The target is a cyclin N-terminal domain-containing protein from the orb-weaver spiders (Araneidae), possibly represented here by a single domain. Its site is a largely helical surface that mixes hydrophobic and charged side chains, with loops alongside.

Target sequence: MEETYADNVPIETNSDHYGFVSANITMGETYADEVPNEINHDHYRFAYDIVEKVLEIRGELNPNVPRNLPEPSNYLFTEEHASIVKSLLEKDTTYLLLMIHKLANGVYDSENYLTCRDFFVRKWKKRAYTEKSFISACASIAYVAAHFTQVNYQCGALDDVVVLIACWIGDILKRGTIDHSCW

Starting design, a 67-residue minibinder: LANLAGLSEKSQKNYRKAMRMFQDYVERLRASGSDPEDVAGKSENELMDMFIDDYEENKHSSFDDFN

Predicted structure:
Amino acid sequence: MEETYADNVPIETNSDHYGFVSANITMGETYADEVPNEINHDHYRFAYDIVEKVLEIRGELNPNVPRNLPEPSNYLFTEEHASIVKSLLEKDTTYLLLMIHKLANGVYDSENYLTCRDFFVRKWKKRAYTEKSFISACASIAYVAAHFTQVNYQCGALDDVVVLIACWIGDILKRGTIDHSCW
Amino acid sequence: LANLAGLSEKSQKNYRKAMRMFQDYVERLRASGSDPEDVAGKSENELMDMFIDDYEENKHSSFDDFN
Repeated sequence: MEETYADNVPIETNSDHYGFVSANITMGETYADEVPNEINHDHYRFAYDIVEKVLEIRGELNPNVPRNLPEPSNYLFTEEHASIVKSLLEKDTTYLLLMIHKLANGVYDSENYLTCRDFFVRKWKKRAYTEKSFISACASIAYVAAHFTQVNYQCGALDDVVVLIACWIGDILKRGTIDHSCW
Repeated sequence: LANLAGLSEKSQKNYRKAMRMFQDYVERLRASGSDPEDVAGKSENELMDMFIDDYEENKHSSFDDFN
């Protein structure tokens, strides 16, 4: 069974569709059909950048997909944010994979993605907010979504996680005036 | 049986490493002799729960900081 280098069969980047995480954003019509009107553009872009960084770290980002996203006005994804994502994954990839294995039980469908996603969201919601803890939580659930999507394109995990993070940013910004029951 | 062919070489390697660490834990647990009959009767899911608990208790992850 050793046709290349053991069990490490490379992913064919030509056939991968990581770029579709952009939610099919195109000029002039991008947000009318694909992104709900209540989702803030800058929040969506920030969420997209986190997911893209996670795919890059996993070695699964397709570099040839054109990005057709507007430049953000606020909430820039910075090198400091990228460093937090990298740090989280360096420390916790083993833990994330163990928990995914336990919860998915070898079945990488939408239902099990949601189970994994919600587990990590609940874990992080118990913390007091800091920017580092928030970015770490986003990296964790983006990792879950990336893993599921790469095993099963049809589960919808990447589209879901981008929207979830974007909505989460909106909720955090409101929490000084709104009850935290939204989580 | 999970088909991981869609994952990059790096991701497949990380997954196999995680599973190897679990198998090593189980081997050590069985070899310890402290409760071999109880270990022999446990399912893979039960052993994985034990490993994850041990992993968290030994502060190998950011998630133990929440407790």

All structures and binding effects described here are computational predictions, not experimental measurements. Each step makes a substitution in the best design so far, called the current lead.

Methionine in place of Phe63, in the binder's C-terminal tail, is computed to be negative for binding relative to the starting design. The phenylalanine nestles among target Asp92, Tyr95, Leu96, Phe120, Lys123 and Trp124, whereas methionine finds no lasting partner. The binder shifts, and its Ser8 trades hydrogen bonds with target Arg58 and Glu60 for bonds with Gln150. This aromatic patch probably prefers a ring to a flexible chain, and Phe63 stays.

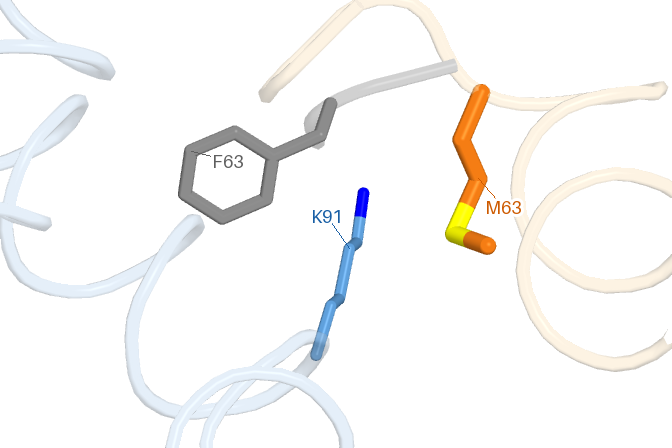
Methionine (orange) in place of Phe63 (gray), with target Lys91 (blue) and the old binder laid onto the new pose. Throughout, dashed lines are the polar contacts of just the one model drawn; the text follows the consensus of the predictions, so the two can differ.

Histidine in place of Lys59, in the loop after the binder's third helix, is a predicted improvement on the starting design. Neither residue holds a contact with the target, and binder Ser61 loses its packing against target Tyr95, so the contacts do not explain the gain. This variant becomes the current lead.

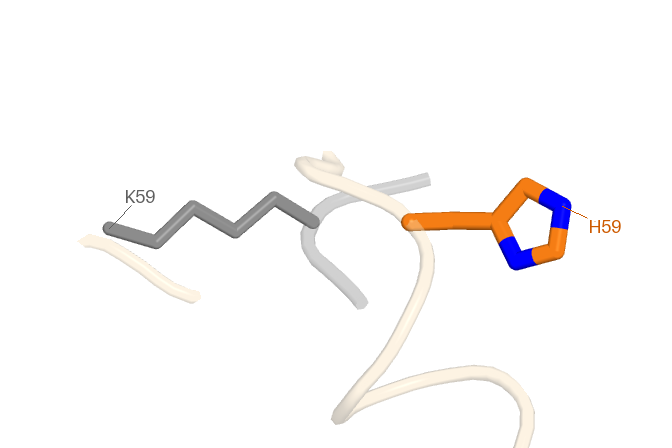
Histidine in place of Lys59, with no target residue near enough to be drawn.

Phenylalanine in place of Leu7, in the binder's N-terminal loop, is classed as reducing predicted affinity. Leucine rests against target His147 and Gln150, and the ring additionally reaches Tyr108 and Val151. However, binder Ser8 again abandons target Arg58 and Glu60 for Gln150, suggesting that the added bulk disturbs a more valuable polar arrangement. Leu7 is kept.

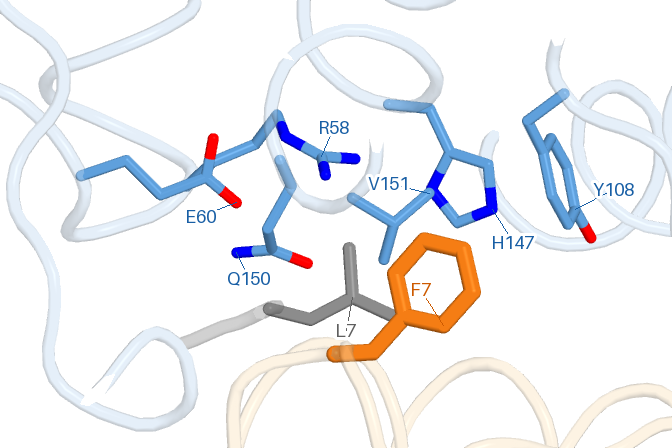
Phenylalanine in place of Leu7, with target Arg58, Glu60, Tyr108, His147, Gln150 and Val151.

Introduced into the binder's first helix, leucine in place of Ser11 severely compromises modelled affinity. The serine forms hydrogen bonds with target Glu60 and the Arg58 backbone, which a leucine side chain cannot replace. Leucine only grazes the target, the binder moves, and its Ser8 also loses its bonds to target Glu60. The position appears to need a small polar residue, and serine remains.

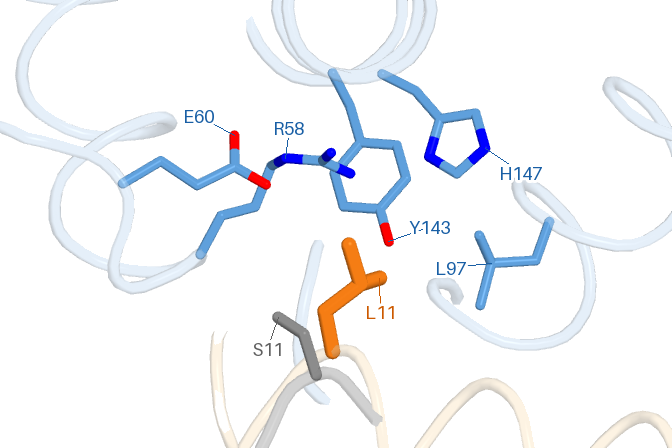
Leucine in place of Ser11, with target Arg58, Glu60, Leu97 and His147 and the old binder laid onto the new pose.

With aspartate in place of Ala18, further along that helix, the target is expected to be bound less well than by the current lead. Alanine lies against target Leu98, while aspartate instead contacts Leu97 and hydrogen-bonds to Thr94. The new bond probably fails to repay the cost of putting a charge beside hydrophobic residues, and the substitution is dropped.

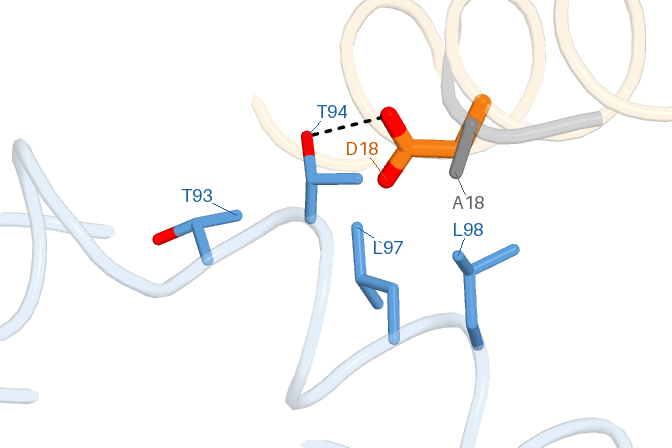
Aspartate in place of Ala18, with target Thr93, Thr94, Leu97 and Leu98.

Computed against the current lead, aspartate in place of His60 in the binder's tail is flat for binding. A glancing contact with target Lys91 becomes close packing and a salt bridge. Ion pairs often yield little when water competes for both partners, which may be the case here. His60 is retained.

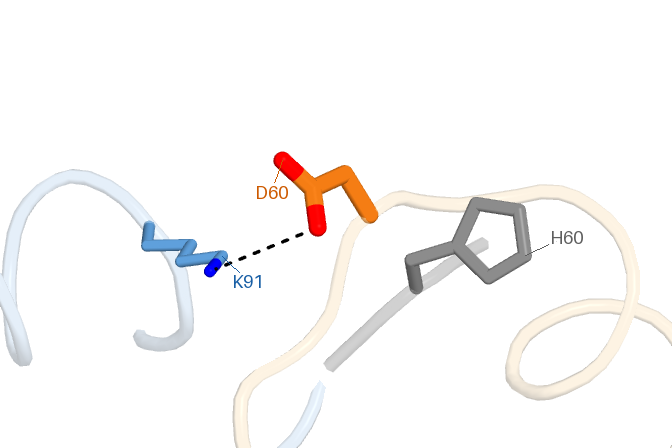
Aspartate in place of His60, with target Lys91.

Tyrosine in place of Ala2, in the binder's N-terminal loop, brings no predicted change from the current lead. Alanine has no persistent partner, and tyrosine merely brushes target His101, apparently too lightly to matter. The substitution is not adopted.

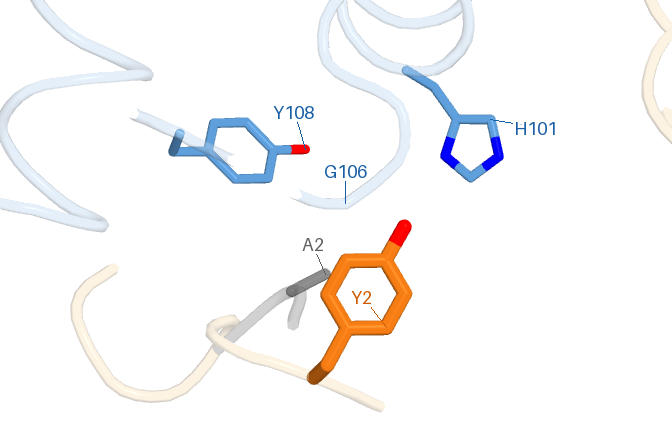
Tyrosine in place of Ala2, with target His101, Gly106 and Tyr108.

Methionine in place of Tyr55, in the binder's third helix, is predicted to be strongly affinity-reducing. Tyrosine spans target Thr94, Tyr95 and Leu98, but methionine no longer reaches Thr94. Elsewhere, binder Ser8 switches its hydrogen bonds from target Arg58 and Glu60 to Gln150. The broad ring may therefore help seat the whole interface, and it stays.

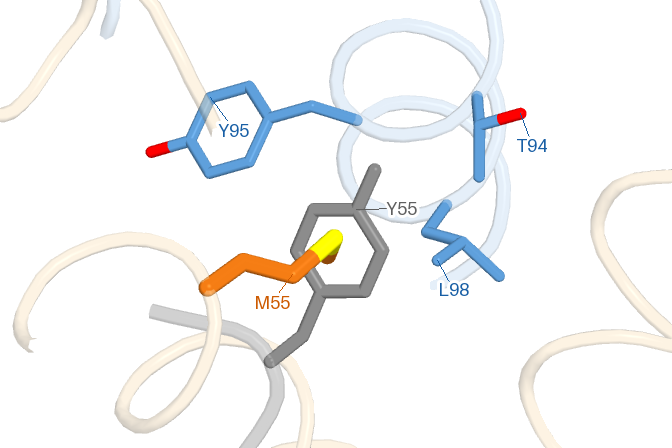
Methionine in place of Tyr55, with target Thr94, Tyr95 and Leu98.

Introduced into the binder's N-terminal loop, threonine in place of Asn3 leaves predicted affinity conserved. Threonine settles against target Val151, which asparagine only skims. Its methyl group suits a valine neighbour, but the added contact seems too minor to count, and Asn3 remains.

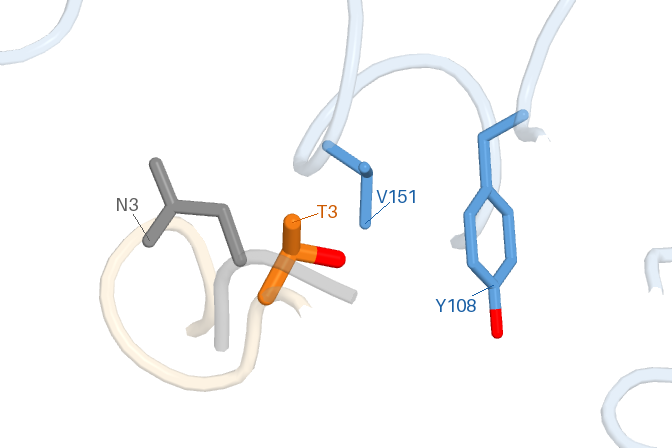
Threonine in place of Asn3, with target Tyr108 and Val151.

With alanine in place of Ser8, just before the binder's first helix, the target is expected to be bound far worse than by the current lead. Alanine still touches target Glu60, but the hydrogen bonds to that residue and to the Arg58 backbone vanish. Binder Ser11 also loses its bond to target Arg58. The Ser8 hydroxyl thus appears to organize a small network, and it is kept.

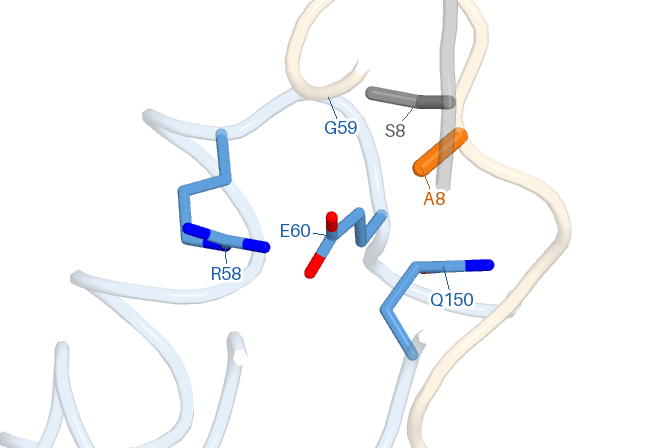
Alanine in place of Ser8, with target Arg58, Gly59, Glu60 and Gln150.

Threonine in place of Ser61, in the binder's tail, is computed to be positive for binding. Both residues lightly touch target Lys91 and Asp92, and threonine also grazes Tyr95. The larger changes are nearby: binder His60 now leans on target Lys91, binder Phe66 forms a backbone-to-backbone hydrogen bond with target Ala128, and binder Asn67 bonds to target Arg127, although binder Phe63 loses contact with target Asp92. The β-branched side chain may steady the tail in a shape that fits the surface. This variant, which also carries His59, becomes the current lead.

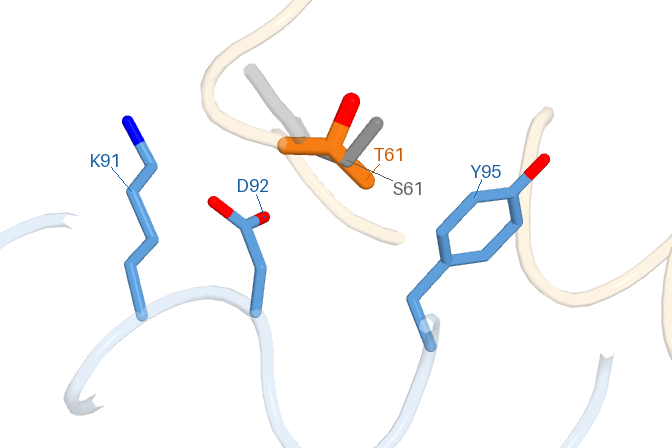
Threonine in place of Ser61, with target Lys91, Asp92 and Tyr95.

Methionine in place of Tyr15, in the binder's first helix, is modelled as essentially no change from the current lead. It gives up the hydrogen bond to target His101 but still lies against that residue and adds contact with Leu97. Hydrophobic packing plausibly offsets the lost bond. Tyr15 stays.

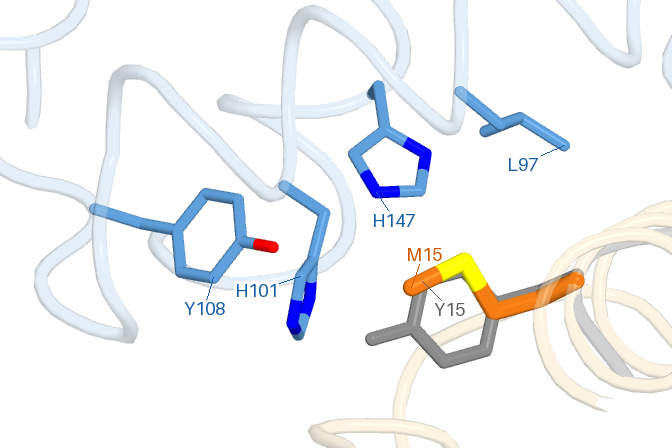
Methionine in place of Tyr15, with target Leu97, His101, Tyr108 and His147.

Arginine in place of Lys10, in the same helix, is predicted to be affinity-neutral. Both hydrogen-bond to the backbone of target Ile57, and arginine also lies along target Arg58. Either long, basic donor seems adequate, and lysine is retained.

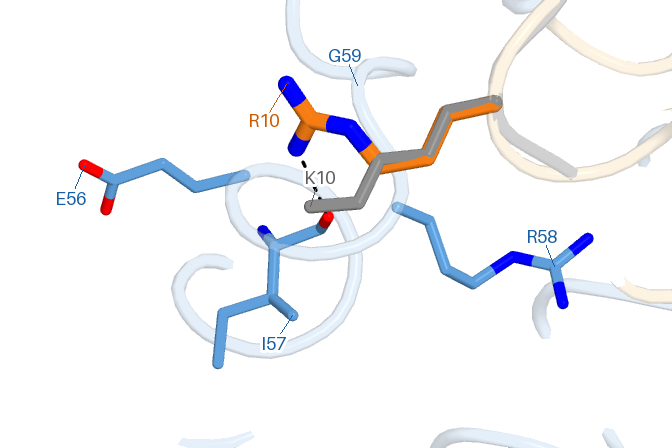
Arginine in place of Lys10, with the target's Glu56, Ile57, Arg58 and Gly59.

Introduced into the third helix, tyrosine in place of the binder's Glu56 compromises computed affinity. Packing against target Tyr95 survives, but the hydrogen bond to it and the salt bridge with target Lys123 do not. Binder Phe66 also loses its backbone bond to target Ala128, so the bulky ring may unsettle the tail. The substitution is rejected.

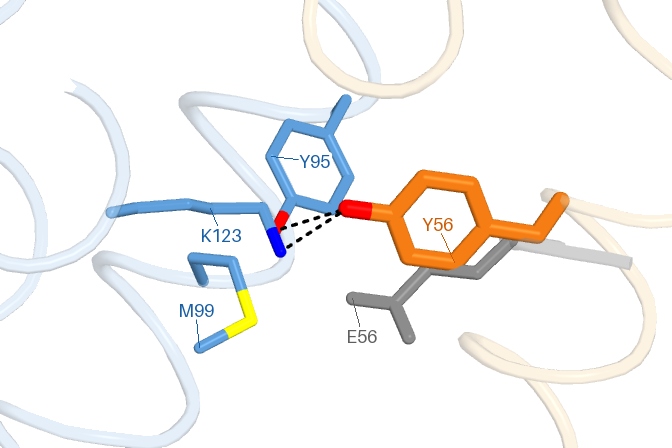
Tyrosine in place of binder Glu56, with target Tyr95, Met99 and Lys123.

With leucine in place of the same Glu56, the target is expected to be bound about as well as by the current lead. Like tyrosine, leucine keeps the packing against target Tyr95 and forfeits the hydrogen bond and salt bridge. Here, however, the tail's backbone bond survives, and binder Lys10 gains packing against target Ile57. Tyrosine's penalty therefore probably owes more to its size or shape than to the missing charge. Glutamate remains.

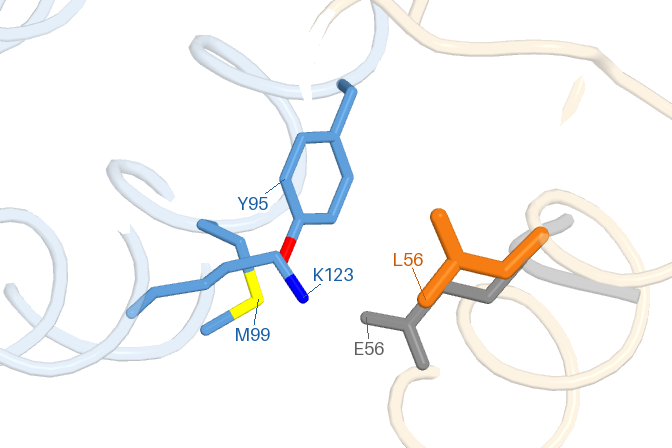
Leucine in place of binder Glu56, with target Tyr95, Met99 and Lys123.

The best design overall carries histidine in place of Lys59 and threonine in place of Ser61. It is predicted to bind far better than the starting design, and its interface is modelled with confidence.

Final sequence: LANLAGLSEKSQKNYRKAMRMFQDYVERLRASGSDPEDVAGKSENELMDMFIDDYEENHHTSFDDFN

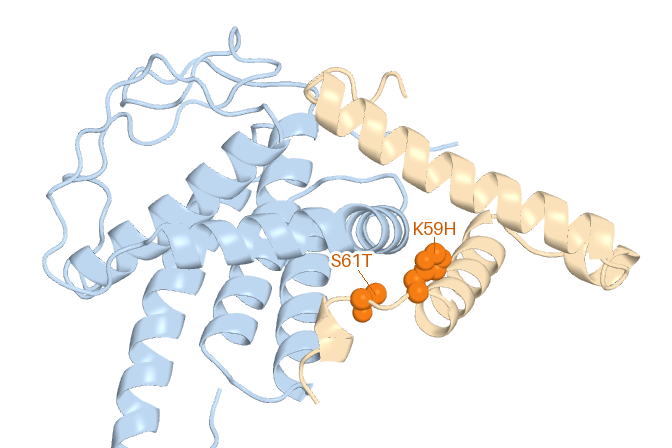
The whole final complex, with the target pale blue, the binder pale orange and the side chains that differ from the start as orange spheres.

Against this target, the predictions favor small hydroxyl-bearing residues at binder positions 8 and 11, facing the target's Arg58 to Glu60 segment. They also favor aromatic rings at positions 55 and 63, the first across target Thr94, Tyr95 and Leu98 and the second among Tyr95, Phe120 and Trp124. Position 18 does better with a small nonpolar side chain than with an acid. Histidine at 59 and threonine at 61 are preferred despite little direct contact, the latter perhaps because it helps the tail engage target Lys91, Arg127 and Ala128.

Binder positions 2, 3, 10, 15 and 60 tolerate the alternatives tried, and position 56 accepts glutamate or leucine. The predictions disfavor aromatic bulk at 7 or 56, methionine at 55 or 63, and nonpolar replacements for Ser8 or Ser11. Every step that breaks the hydrogen bonds between binder Ser8 and target Glu60 lowers predicted affinity, even when new contacts form elsewhere.